# Nanobody replacements against a Klebsiella fimbrial usher

A methionine sits among glycine-rich strands and glutamate-bearing loops at this site on a putative fimbrial usher from Klebsiella pneumoniae. All structures and outcomes here come from computation, not measurement.

Target: MSNFWGAVHPTRGAIVRAEYKTAIGHRVLMTLTRPGGKPVPFGAMASLLKSEENASIVGDGGEVLLSGLPQKGTLQVKWGNGQGQETTCRADYIAHKSAGASGLWNATSVCQ

Starting nanobody: EVQLVESGGGLVQAGGSLRLSCVASGITSKRWAFAWYRQPPGNERDWVATILREAARYADSVKGRFTVSRDNAKNTLYLQMNSLEPEDTATYYCWDFSRTIWGQGTLVTVSS

The predicted pose of the binder on its target:
């Protein structure tokens, strides 16, 4: 029973769960656009479709940094429009490893 | 059942300060993301700031002058407005992203 972090067998419950959680969490710099090419509005909230736990606030140019994301998935994005109503869209993404930054992944997606 | 109530608006001279409050009722465990919007007379609502947990983003027009914060024990969202300009004149609304609800608004008038 000497196997812990880094060399553990998959059957060691707590250690296996911790490794699994670490392996599925990516830092993804997402660039989100709307149909027609305009960026998702600055200040919108982006999250995984079924979990706000990984939510972040959209910045300039539709860029948003999200942590703990799977390599591919679906985002839900929400903001208030000029008439005081909610606008939402969904974006499917596939993240790719950044060439220059350690641990950063990138994706570009259309939110519709 | 769930309500947002804004307060703290009023008449202030340019260069002055005001602090707006938004008191939220209902279930607090799902109140992670809020925003301030403002509606200048005769115009559509414009985004001012978003707060998500401990992180915040601001519209360029208010950055450095406005600060959004929250007091979870009181279920209250704040907007501290400094160095006010006549262009900041608007009805200010708070927004709950999780419940997609607005408050009634509080009027801020900045005189030159």

Numbering is sequential along each chain. Residues are the binder's unless marked as the target's. Each step is compared with the parent sequence, the best design so far, which changes only after a predicted gain.

## Step 1: p.Arg57Lys + p.Phe97Asn

How do these CDR2 and CDR3 replacements fare?

Prediction: a loss. In the parent, Arg57 lies against target Phe42, Ile57 and Gly59, and Phe97 against target Met45 and Lys78. The variant has no reliable pose, perhaps because asparagine offers little nonpolar surface.

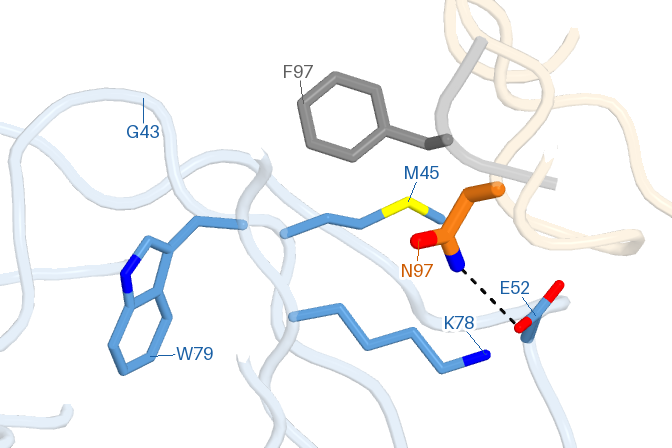
Position 97 before (gray) and after (orange) p.Phe97Asn, with target residues including Met45 and Lys78 in blue. Only one of the repeated predictions is pictured each time, with dashes for its possible hydrogen bonds; a bond that most other predictions lack is treated as absent in the text.

## Step 2: p.Arg53His + p.Arg57Met

What follows from replacing these CDR2 arginines?

Prediction: affinity is lower. His53 loses arginine's hydrogen bonds to the backbone of target Glu52 and Glu53. Met57 keeps the packing and adds target Val58, but cannot hydrogen-bond to target Ile57's backbone.

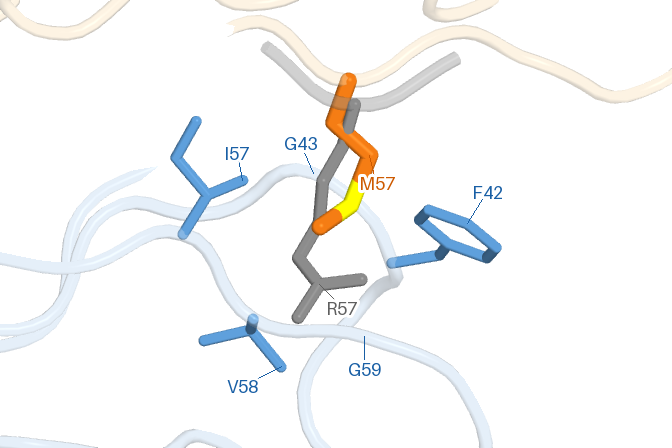
p.Arg57Met beside target Phe42, Ile57, Val58 and Gly59.

## Step 3: p.Leu52Ile + p.Phe97Leu

What happens when one nonpolar residue replaces another?

Prediction: a large loss, with no dependable pose. Leu52 in CDR2 rests on target Ala55, Ser56 and Ile57. Isoleucine's earlier branching may fit poorly, or Phe97's ring may be missed.

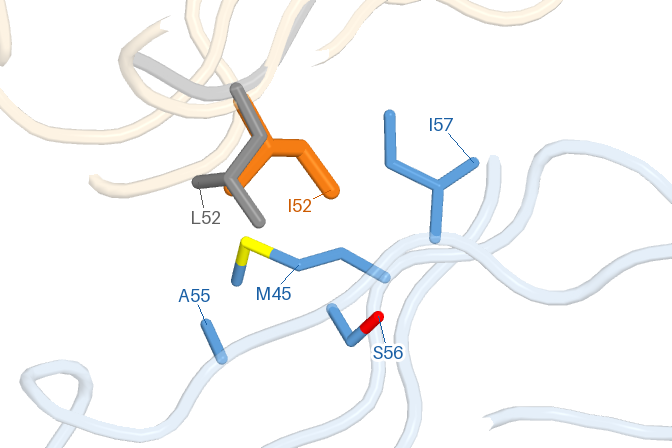
p.Leu52Ile overlaid on the parent's pose, near target Ala55, Ser56 and Ile57.

## Step 4: p.Ala33Asn + p.Tyr58Gln

What do amides do in CDR1 and CDR2?

Prediction: a gain, making this the parent sequence. Ala33 only grazed target Met45; Asn33 packs against it and hydrogen-bonds to target Glu52, a plausible source of the gain. Position 58 stays peripheral. Arg31 gains a salt bridge to target Glu53 and Leu52 reaches target Met45, while Arg53 and Arg57 lose their bonds to the target backbone.

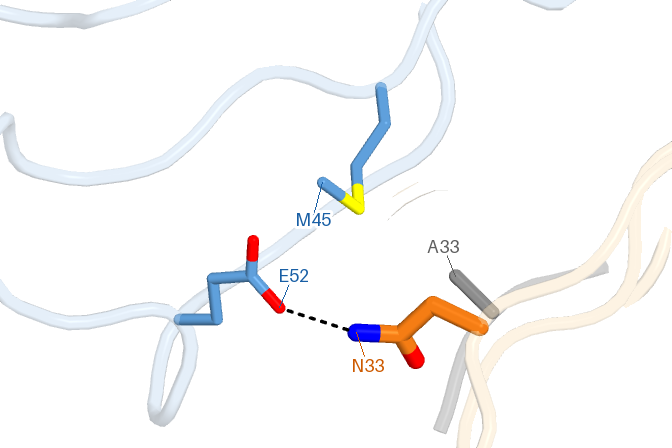
p.Ala33Asn with target Met45 and Glu52.

## Step 5: p.Arg31Glu + p.Phe97Leu

How does a CDR1 charge reversal fare alongside leucine?

Prediction: affinity is much lower. The salt bridge disappears, and Glu31 sits near target Glu52, probably repelling it. Leu97 keeps target Met45 and a backbone hydrogen bond to target Lys78, but no longer packs against that lysine.

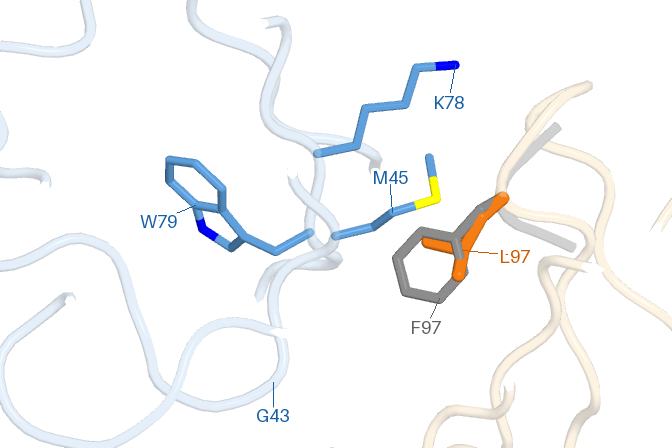
p.Phe97Leu near target Met45, Lys78 and Trp79.

## Step 6: p.Phe97Leu + p.Thr100Glu

What comes of this CDR3 pair?

Prediction: a loss. Leu97 again lacks the packing on target Lys78. Glu100 trades threonine's hydrogen bond to target Glu86 for a like-charge approach, and Arg31's salt bridge also goes. The replacements' shares cannot be separated.

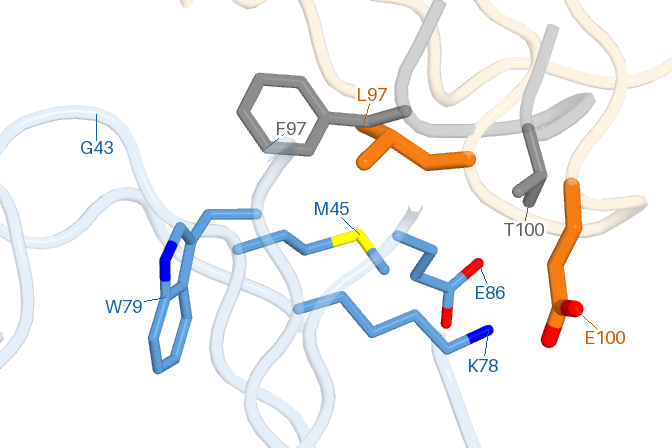
p.Phe97Leu + p.Thr100Glu with target Met45, Lys78 and Glu86.

## Step 7: p.Asn33Gly + p.Gln58Tyr

What if glycine enters and tyrosine returns?

Prediction: affinity drops. Gly33 hardly reaches target Met45 and cannot supply asparagine's bond to target Glu52. Tyr58, like glutamine, only brushes target Phe42, so position 33 is the likelier cause.

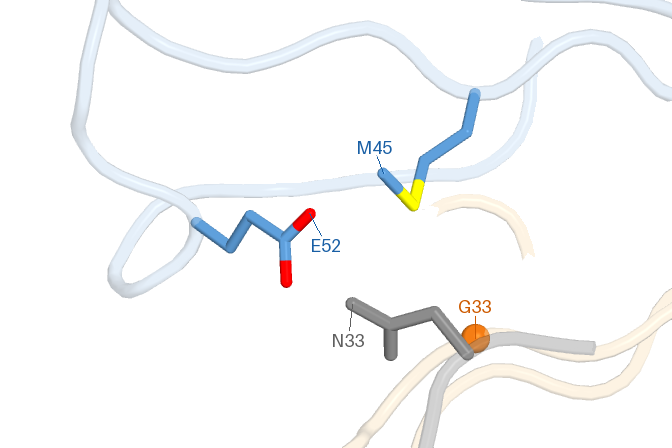
p.Asn33Gly beside target Met45 and Glu52.

## Step 8: p.Asn33Leu + p.Trp95Tyr

How do leucine in CDR1 and tyrosine in CDR3 compare with the parent?

Prediction: essentially no change, so the parent stays. Leu33 packs against target Met45 and Glu52, suggesting that packing can substitute for the hydrogen bond. Tyr95 keeps tryptophan's contact with target Trp79 and Gly80, though not with target Lys78 or Glu86.

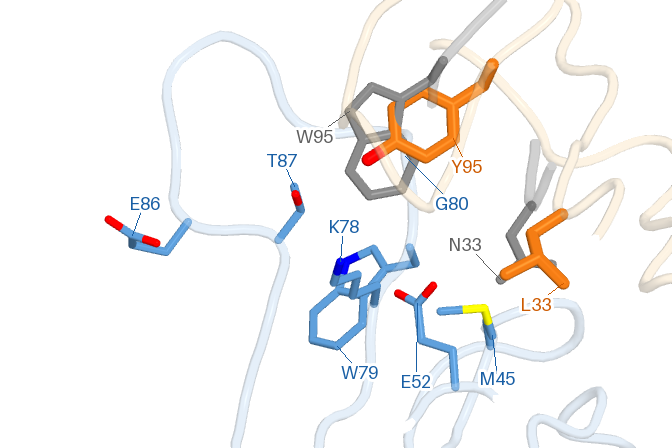
p.Asn33Leu + p.Trp95Tyr with target Met45, Glu52, Trp79 and Gly80.

## Step 9: p.Phe97Lys + p.Ser98Asn

What do these neighboring CDR3 replacements do?

Prediction: a large loss, and the pose is uncertain. Lysine would put positive charge where the ring met target Met45 and Lys78. Asparagine may also disturb Ser98's hydrogen bond to target Glu52.

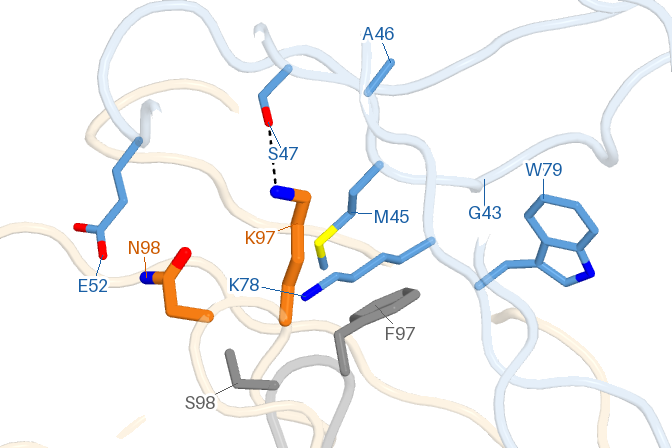
p.Phe97Lys + p.Ser98Asn near target Met45, Glu52 and Lys78.

## Step 10: p.Thr50Gln + p.Gln58Ile

How does CDR2 respond to this pair?

Prediction: affinity falls sharply, without a trustworthy pose. Thr50 hydrogen-bonds to the backbone of target Gly43 and touches target Ile57; glutamine may be too long for that arrangement. Gln58 had little contact to lose.

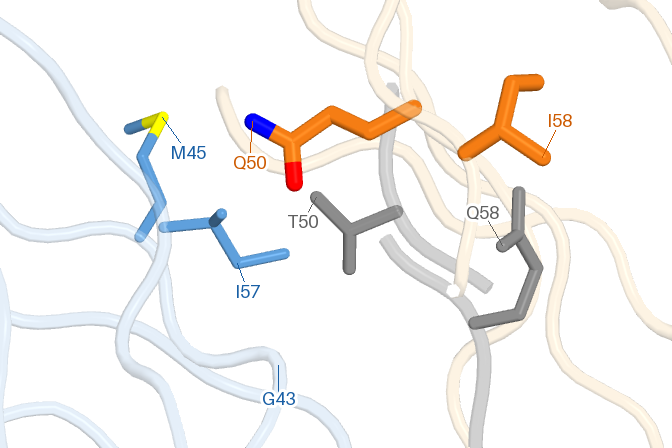
p.Thr50Gln + p.Gln58Ile with target Gly43, Met45 and Ile57.

## Step 11: p.Arg31Phe + p.Thr50Pro

What do rings do at these positions?

Prediction: a large loss. No convincing pose emerges, but phenylalanine cannot form Arg31's salt bridge to target Glu53, and proline lacks the hydroxyl that Thr50 offers target Gly43.

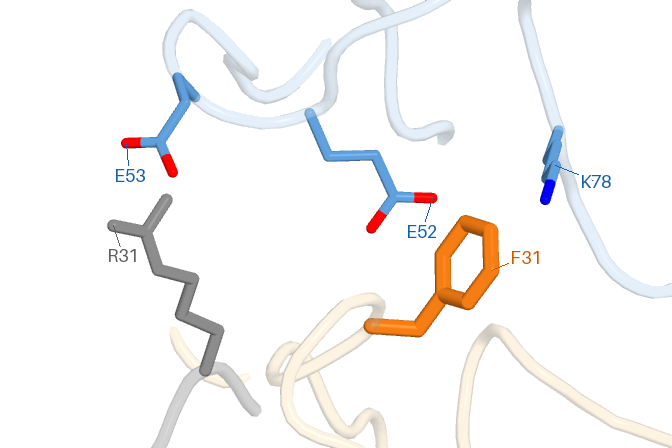
p.Arg31Phe overlaid on the parent's pose, near target Glu52 and Glu53.

## Step 12: p.Trp95His + p.Phe97Ser

What follows from smaller, polar side chains in CDR3?

Prediction: affinity is far lower, with no settled pose. The parent's large rings cover target Met45, Lys78, Trp79 and Gly80; histidine and serine probably bury too little of that surface.

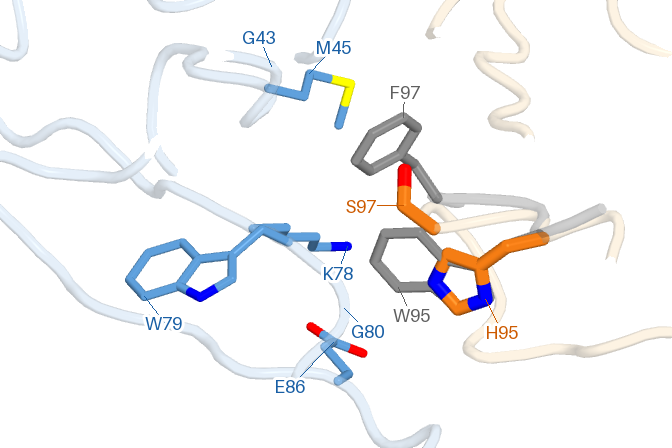
p.Trp95His + p.Phe97Ser overlaid on the parent's pose, near target Met45, Lys78, Trp79 and Gly80.

## Step 13: p.Arg31Leu + p.Asn33Asp

How does a less positive CDR1 fare?

Prediction: about level, leaving the parent in place. Leu31 gives up the salt bridge, while Asp33 keeps target Met45 but loses the bond to target Glu52. The pose shifts: framework Tyr37 gains target Asn81, while Glu44 and Arg45 lose contacts with target Gly82. The contacts do not explain the level result.

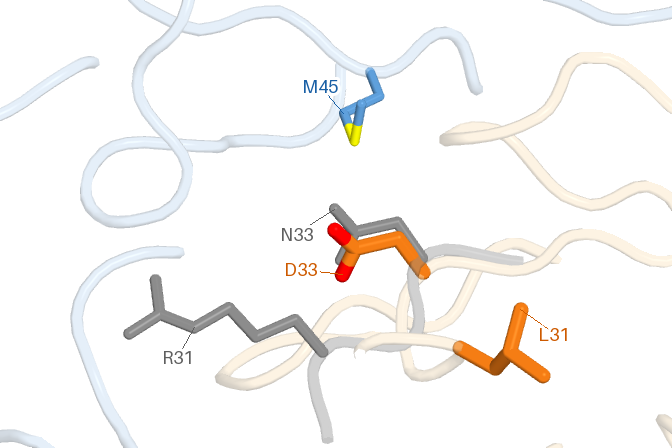
p.Arg31Leu + p.Asn33Asp with target Met45, the parent overlaid on the new pose.

## Step 14: p.Arg57Lys + p.Gln58Trp

What do lysine and tryptophan do side by side in CDR2?

Prediction: a gain, and both enter the parent sequence. Lys57 extends arginine's packing on target Phe42 and Ile57 to target Val58 and Gly59. Trp58 still only skims target Phe42. Broader packing may help, though the earlier lysine and methionine variants at 57 lost with other partners.

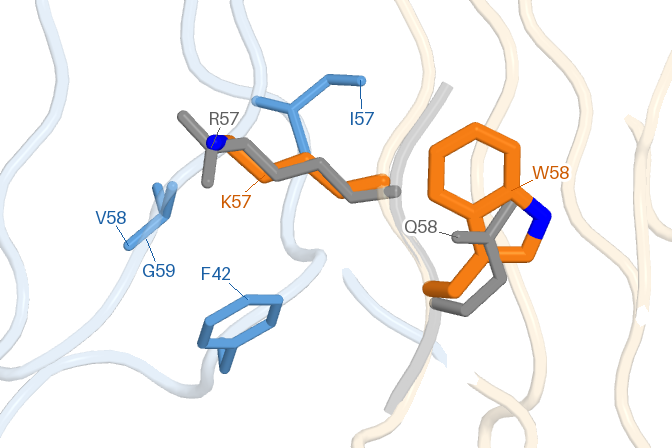
p.Arg57Lys + p.Gln58Trp beside target Phe42, Ile57, Val58 and Gly59.

## Step 15: p.Arg31Asn + p.Asn33Gly

What happens with shorter CDR1 side chains?

Prediction: affinity is lower. Asn31 loses the salt bridge to target Glu53, and Gly33 loses its hold on target Met45 and Glu52. Glycine at 33 again accompanies a loss, suggesting that a side chain matters here.

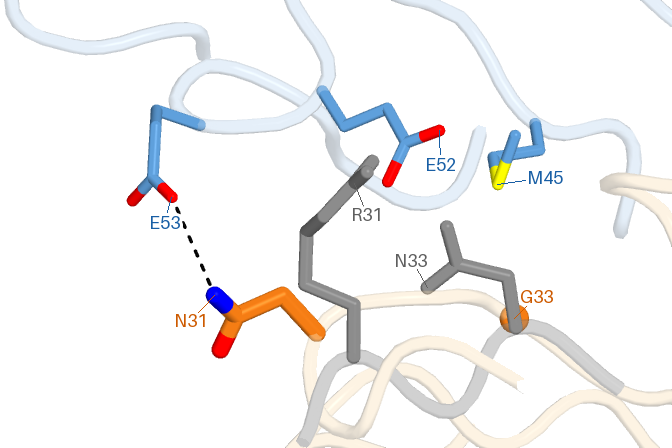
p.Arg31Asn + p.Asn33Gly with target Met45, Glu52 and Glu53.

## Step 16: p.Thr50Ile + p.Thr100Lys

What comes of replacing these threonines?

Prediction: a large loss, with the pose unresolved. Isoleucine is branched like Thr50 but lacks its hydroxyl for target Gly43. Lys100 might be expected to suit target Glu86, yet any such benefit fails to rescue the pair.

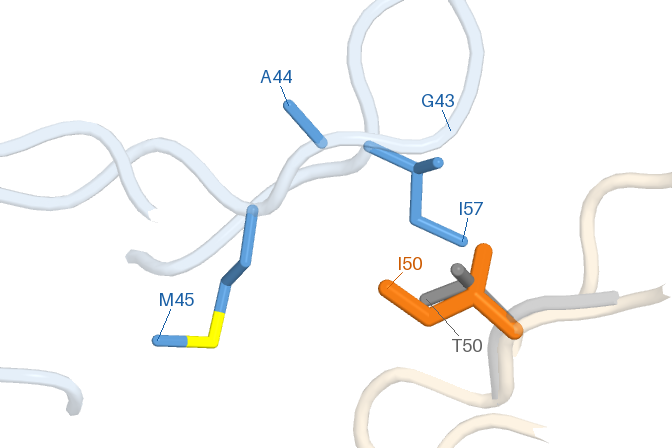
p.Thr50Ile overlaid on the parent's pose, near target Gly43 and Ile57.

## Step 17: p.Ala55Gln + p.Thr100Asp

How do a CDR2 amide and a CDR3 acid fare together?

Prediction: a large gain, and both are kept. Binder Ala55 scarcely reached target Ile57. Gln55 packs along that strand, hydrogen-bonding to target Ser56 and to the backbone of target Ala55 and Ile57. Asp100 exchanges the hydrogen bond to target Glu86 for a like-charge approach, so glutamine probably drives the gain, although it is never tested alone.

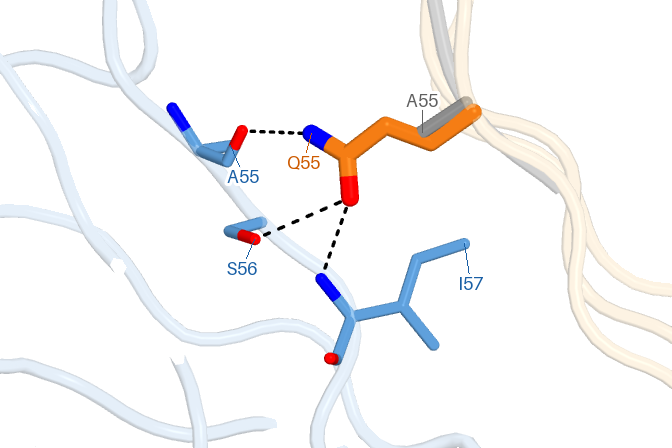
p.Ala55Gln with target Ala55, Ser56 and Ile57.

## The resulting design

The best design carries p.Ala33Asn + p.Ala55Gln + p.Arg57Lys + p.Tyr58Trp + p.Thr100Asp. Its modeled interface is confident, and its predicted affinity is far higher than the starting nanobody's.

Final nanobody: EVQLVESGGGLVQAGGSLRLSCVASGITSKRWNFAWYRQPPGNERDWVATILREQAKWADSVKGRFTVSRDNAKNTLYLQMNSLEPEDTATYYCWDFSRDIWGQGTLVTVSS

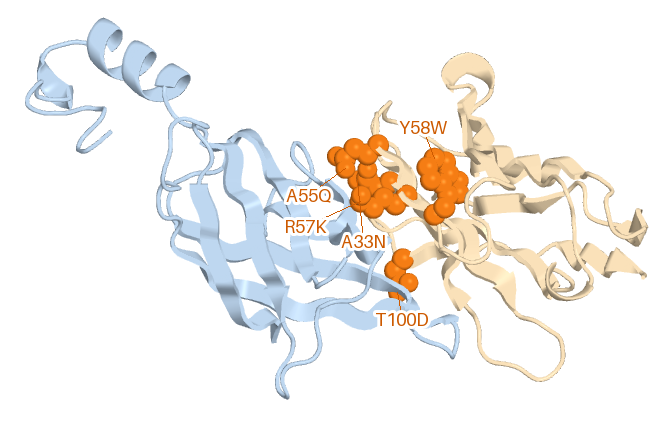
The final complex, with the target pale blue, the binder pale orange and side chains that differ from the start as orange spheres.

## What this target wants

The predictions favor aromatic cover in CDR3: Phe97 over target Met45 and Lys78, and tryptophan, or possibly tyrosine, at 95 over target Trp79 and Gly80. Along the target's Ala55–Gly59 stretch, they favor Leu52, a hydrogen-bonding Gln55 and the long chain of Lys57. Thr50 supplies a compact hydroxyl for target Gly43.

In CDR1, position 33 appears to need a side chain that reaches target Met45, with asparagine also bonding to target Glu52. Arg31 suits the acidic loop but seems dispensable. Framework Tyr37, Glu44, Arg45, Trp47 and Trp102 contact the glycine-rich surface and are never varied.

Since replacements always come in pairs, the cautions are inferences: avoid replacing Phe97 or Thr50, glycine at 33, and glutamate at 31. Asp100 belongs to the best design, but nothing shows that its charge helps beside target Glu86.